Designing a minibinder against riboflavin synthase

The target was riboflavin synthase from Candidatus Cloacimonadota, the enzyme that catalyses the last step in making vitamin B2. The site combined surface loops with a helix near the end of the chain, mixing hydrophobic and charged side chains.

Target sequence: MFTGIIEAVGPIISLNDRGGKRYLKLQRPPSFEHITEGNSIACDGICLTVISLDKSSFEVELMAETLKKSTAASWKIGSKINLERALRVGDRLDGHWVQGHVDSVLTLKQIRTIDQTPYHYFNYPKEDAELLVPQGSICLNGVSLTLAELNPTSFAVALIGHTLQNSNLSLLSVGAKVNVEYDILGKYILRKQQLKPISEEWLHEQGF

The starting binder, 66 residues long: QEWSEENIEQYKEMERKQRRMLEYIVKKQKERGELEKAKESKELFKELMRPIYRSFGLDYDELIGN

Computed backbone of the complex, before any changes:
Amino acid sequence: MFTGIIEAVGPIISLNDRGGKRYLKLQRPPSFEHITEGNSIACDGICLTVISLDKSSFEVELMAETLKKSTAASWKIGSKINLERALRVGDRLDGHWVQGHVDSVLTLKQIRTIDQTPYHYFNYPKEDAELLVPQGSICLNGVSLTLAELNPTSFAVALIGHTLQNSNLSLLSVGAKVNVEYDILGKYILRKQQLKPISEEWLHEQGF
Amino acid sequence: QEWSEENIEQYKEMERKQRRMLEYIVKKQKERGELEKAKESKELFKELMRPIYRSFGLDYDELIGN
């Protein structure tokens, strides 16, 4: 579990593909003094497990499904990745509840600067509209943000404070792709309410 | 690790943020005439919150209801 409050932005320092999986080494932030193998780190909003580490780097493994469902397939040496350690008991809380599971990849369509504040605009699929709530939370590249605008086919977020200064979102240009995680409450409720009971039609489709 | 009162208040504040989102979802379901879904959404909210708070060693029902 994460909050979408970025602790560090660090480069990928090596990348190696083996057996249909991708192995990345990222520069280890100085603040990550107490990570060990088996710990979870959110990397641009993707919950990844530390499989090895040393004083200057940590290594994570990307499964084929993760490469397909996220921006991770496009990452390269030198890519600057938003990093957050998994929450521990007693940690300060801010942001919102973030699983580190990417739901979609959206494209930054427009940047408007209003009163020195950048607003990032994204179009979203109509099937995801129920997952967006006015003034609700969204996670972009692992960053917890409040929806500043919500329109029938687009939304906007404002980059302010810590997010503006300490995440990779401020480095993006129009056309950039971002990992999106929708609010866990909306996903949980909608998935439970959309689950179909086993039906005669469904059984015939499965050959029964 | 021992819970401070400040830490517990942060977990209550996070719950209040999520509860405001629940209230919006329920409002929209009621506006669409989906009254059974609205009732179910309130129960699903508790089903989601309990394991989240338990993972931090908290009893959700005691934290919010007491």

The binder's first helix ran past target Leu93, Trp97 and Val133, while its second lay against target Leu185, Tyr188 and Ile189 and also reached Trp97. All structures and effects on binding were computed predictions, not measurements. Each candidate was made by substitution in the current lead, the best binder so far, and compared with it.

1. We began with leucine 22 to isoleucine, which was predicted to bind worse. The leucine had only grazed target Leu185 and Ile189. Isoleucine settled against Ile189, but binder Ser41 lost its contact with that same residue. Perhaps branching close to the backbone suited this helical position poorly.

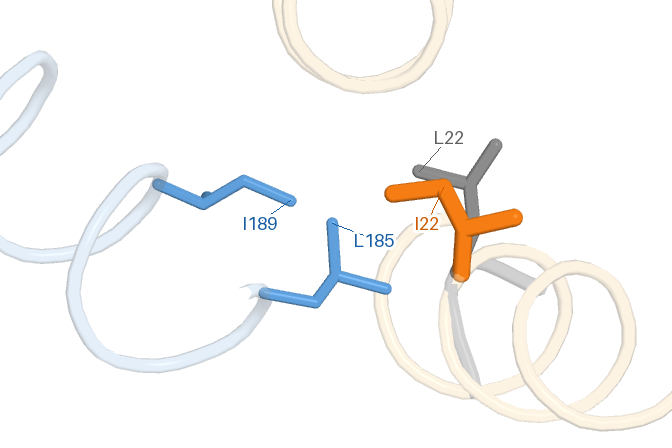
Leucine 22 to isoleucine near target Leu185 and Ile189, with the old side chain gray, the new one orange and target residues blue. Dashes in these pictures mark polar contacts in a single prediction; only those that persist from model to model count as bonds in the text.

2. Glutamine 1 to glutamate, with tyrosine 11 to arginine, was predicted to bind far worse. Binder position 1 lost a marginal contact with target Val89. The arginine kept target Leu93 and hydrogen-bonded to the Asp91 backbone, but gave up Trp97, suggesting that this hydrophobic patch preferred an aromatic ring.

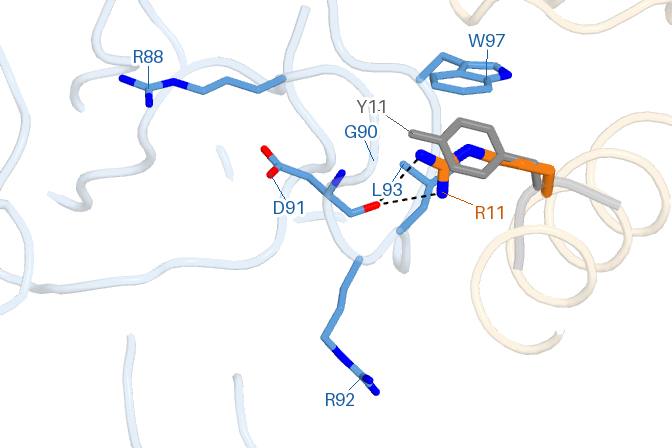
Tyrosine 11 to arginine, with target Asp91, Leu93 and Trp97.

3. Methionine 14 to glutamine, with proline 51 to methionine, was predicted to bind better and became the current lead. The glutamine stayed against target His96 and Trp97, trading Gly95 for Leu93. The new methionine reached target Tyr188, where proline had made no lasting contact, and removing proline may also have steadied the helix. Either substitution could have supplied the gain.

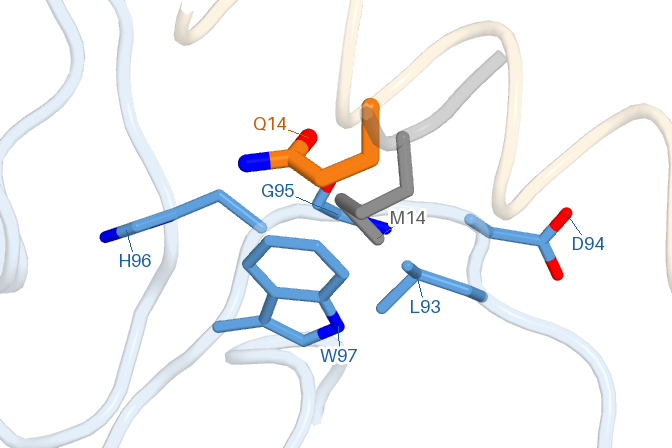
Methionine 14 to glutamine, beside target Leu93, Gly95, His96 and Trp97.

4. Next came phenylalanine 45 to tryptophan and glutamate 47 to lysine, a candidate predicted to bind far worse. Tryptophan simply kept the contact with target Leu185. Lysine lost glutamate's hydrogen bond to target Tyr188, and binder Met51 left that ring too, so a looser hold on it was a plausible cause.

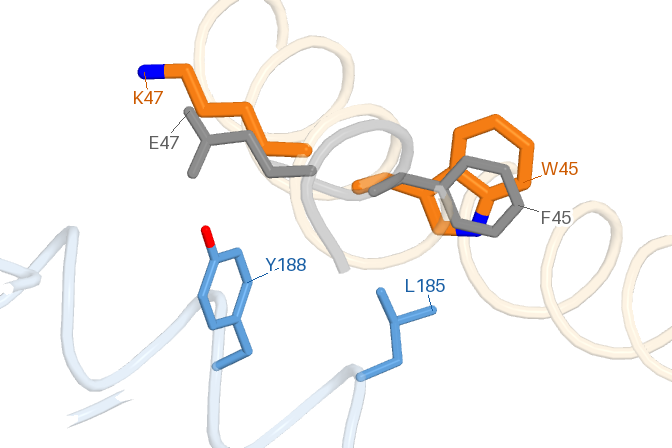
Phenylalanine 45 to tryptophan and glutamate 47 to lysine, with target Leu185 and Tyr188.

5. With glutamate 47 to phenylalanine and phenylalanine 56 to glutamine, the design was predicted to bind worse. Again, target Tyr188 lost both the hydrogen bond and its contact with binder Met51. The glutamine kept target Leu87 and exchanged Met1 for Trp97, placing a polar amide among hydrophobic neighbours, which may have added a cost.

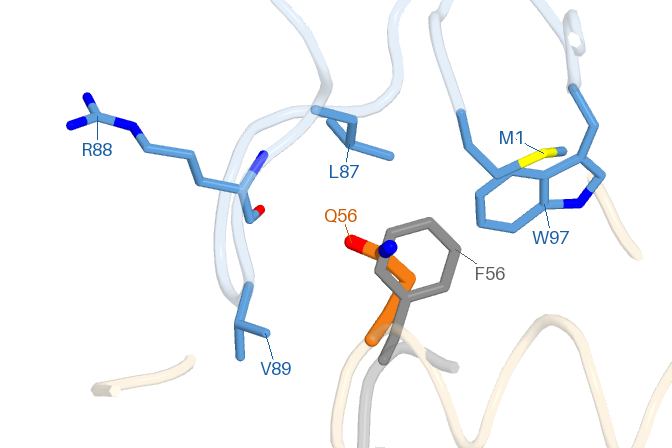
Phenylalanine 56 to glutamine, near target Met1, Leu87 and Trp97.

6. Glutamate 2 to proline, with tyrosine 24 to leucine, was predicted to bind about the same, and neither was kept. Proline gave up a faint contact with target Gly90. Leucine held target Val133 and touched Gln135 in place of Pro134, suggesting that a smaller hydrophobic side chain could serve here.

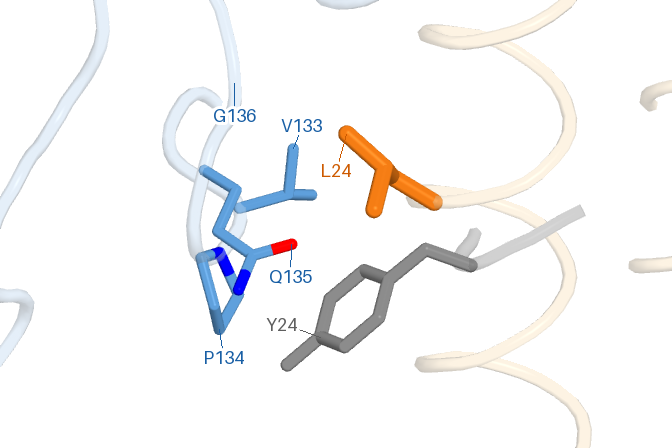
Tyrosine 24 to leucine, beside target Val133, Pro134 and Gln135.

7. The candidate carrying glutamate 40 to serine and serine 41 to histidine was predicted to bind worse. Histidine preserved the contact with target Ile189 and the hydrogen bond to Gln193. Binder position 40, however, lost its salt bridge to target Lys196, a possible cause, although histidine's bulk could also have mattered.

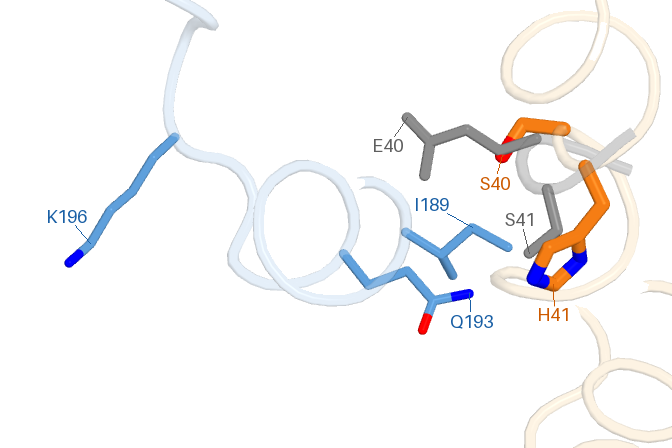
Glutamate 40 to serine and serine 41 to histidine, with target Ile189, Gln193 and Lys196.

8. Isoleucine 25 to leucine, with leucine 44 to phenylalanine, was predicted to bind far worse. The new leucine found target Leu190, and phenylalanine traded target Lys192 for Ile198. Meanwhile, binder Gln29 and Lys37 lost their hydrogen bonds to target Gln193. The reshaped side chains may have shifted how the helices met.

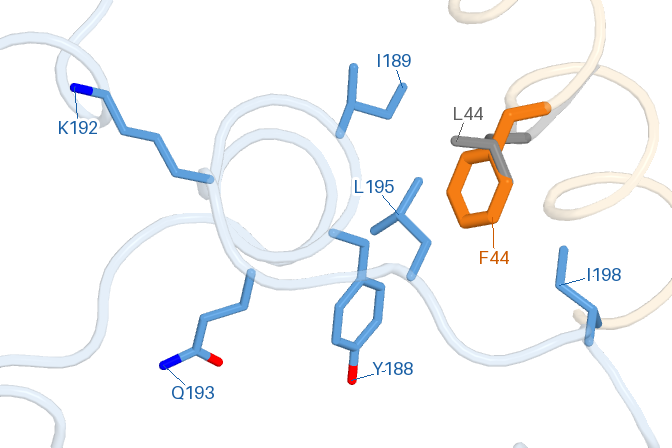
Leucine 44 to phenylalanine, among target Tyr188, Ile189, Lys192 and Ile198.

9. Then came glutamine 1 to leucine and glutamine 14 to threonine, together predicted to bind worse. Binder position 1 still rested on target Val89. Threonine retained target Leu93 and Trp97 but lost His96, which methionine and glutamine had both reached, so it was probably too short.

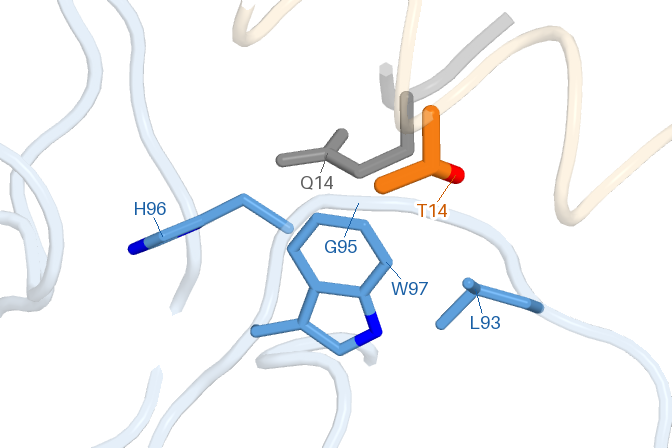
Glutamine 14 to threonine, with target Leu93, His96 and Trp97.

10. Asparagine 7 to tryptophan, on its own, was predicted to bind worse. Tryptophan kept the hydrogen bond to the target's Gly90 backbone, added one to Asp91, and lay against both while leaving Arg92. These contacts did not readily explain the result.

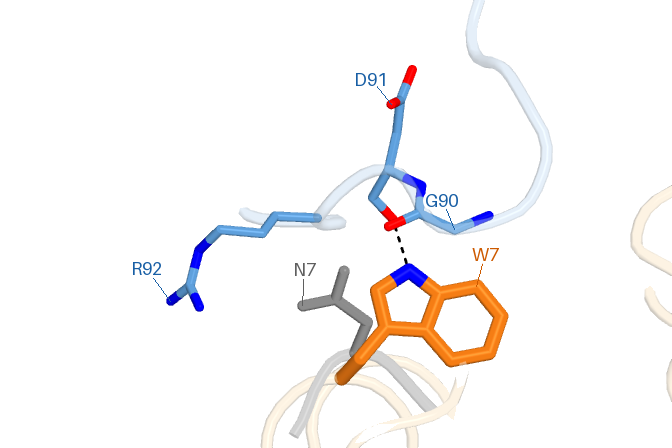
Asparagine 7 to tryptophan, beside target Gly90, Asp91 and Arg92.

11. Tyrosine 53 to glutamine was predicted to bind far worse. Tyrosine had rested against target Trp97, whereas glutamine found no stable partner, and contacts along the binder's first helix rearranged as well. Because this substitution came alone, it gave good reason to think that the aromatic pairing mattered.

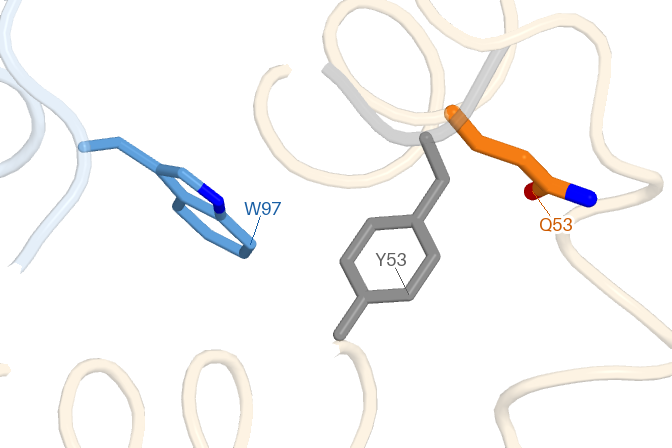
Tyrosine 53 to glutamine, with target Trp97.

12. With tyrosine 11 to tryptophan and lysine 28 to arginine, the candidate was predicted to bind better, and both were carried forward. Tryptophan gave up a hydrogen bond to the target's Asp91 backbone but spanned Leu93 and Trp97. Where lysine had no consistent contact, arginine, with its several donors, hydrogen-bonded to the backbone of target Glu130 and Leu132. Either could have helped.

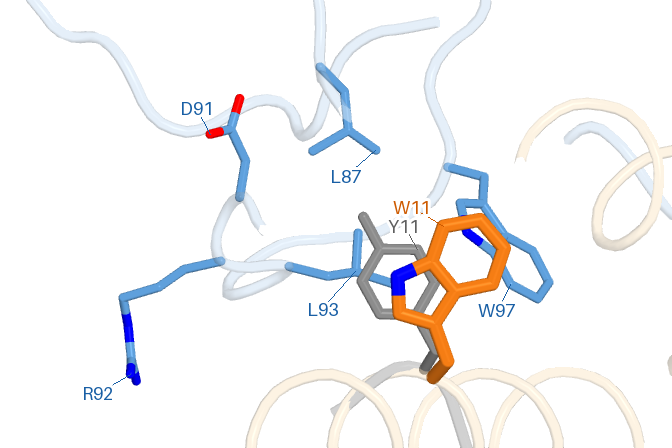
Tyrosine 11 to tryptophan, near target Asp91, Leu93 and Trp97.

13. Glutamine 10 to serine, with leucine 22 to tyrosine, was predicted to bind about as well, so the current lead stayed. Serine lost a hydrogen bond to target Asp94 but kept the contacts with Arg92 and Leu93. Tyrosine only brushed target Leu185. Most local interactions survived, which may explain the tie.

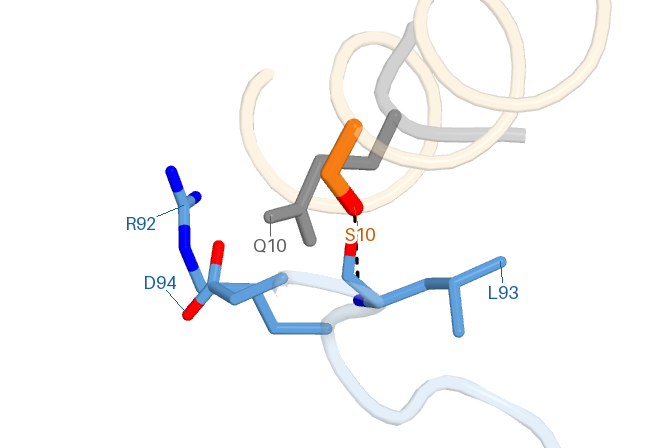
Glutamine 10 to serine, beside target Arg92, Leu93 and Asp94.

14. Glutamine 18 to lysine was predicted to bind better and became the current lead. Glutamine had touched target Trp97 and hydrogen-bonded to Asp183. Lysine formed a salt bridge with that aspartate while lying against target Trp97 and Leu185. A positive tip on a long hydrocarbon stem seemed well suited to an acid with hydrophobic neighbours.

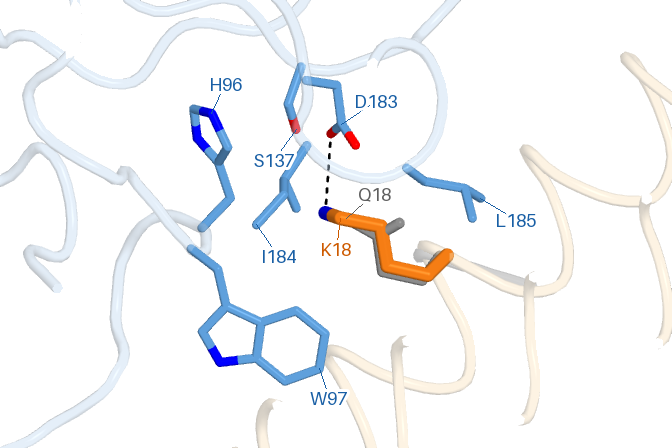
Glutamine 18 to lysine, among target Trp97, Asp183 and Leu185.

15. Glutamate 47 to tyrosine, with phenylalanine 56 to methionine, was predicted to bind worse. Tyrosine hydrogen-bonded to target Glu200, abandoning Tyr188 and a salt bridge with Lys192, and binder Met51 again lost its hold on target Tyr188. The new methionine moved from target Met1 and Leu87 to Arg88 and Val89. Either shift could have been costly.

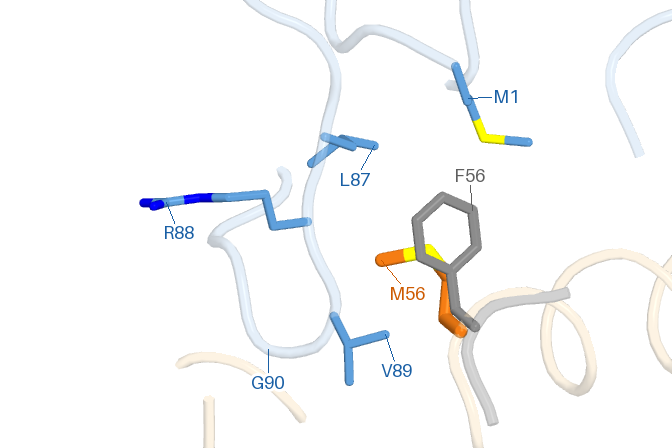
Phenylalanine 56 to methionine, with target Met1, Leu87, Arg88 and Val89.

The best design was candidate 14, predicted to bind far better than the start. It carried tyrosine 11 to tryptophan, methionine 14 to glutamine, glutamine 18 to lysine, lysine 28 to arginine and proline 51 to methionine.

Final sequence: QEWSEENIEQWKEQERKKRRMLEYIVKRQKERGELEKAKESKELFKELMRMIYRSFGLDYDELIGN

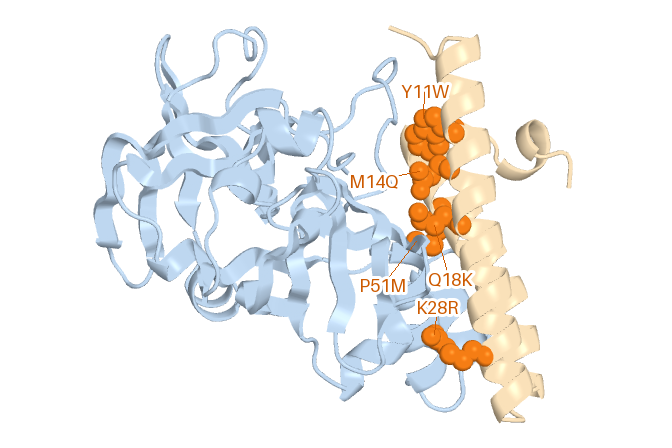
The final complex, with the target pale blue, the binder pale orange and side chains that differ from the start as orange spheres.

So what did this target want? Around target Trp97, the predictions favored aromatic residues at binder positions 11 and 53, and a side chain at 14 long enough to reach target His96. They favored binder Lys18 beside target Asp183, and binder Arg28 against the backbone at target Glu130. Around target Tyr188, they favored a hydrogen-bonding glutamate at binder position 47 and a hydrophobic methionine at 51, while binder Phe56 covered target Met1 and Leu87. Of these, the evidence was cleanest for binder Lys18 and Tyr53, since the others were changed only in pairs.

The predictions argued against isoleucine at binder position 22, tryptophan at 7 and glutamine at 53. Less directly, they argued against replacing binder Glu40 or Glu47, or enlarging Leu44 or Phe45. Overall, they favored adding well-matched contacts while preserving those on target Trp97, Tyr188 and Gln193.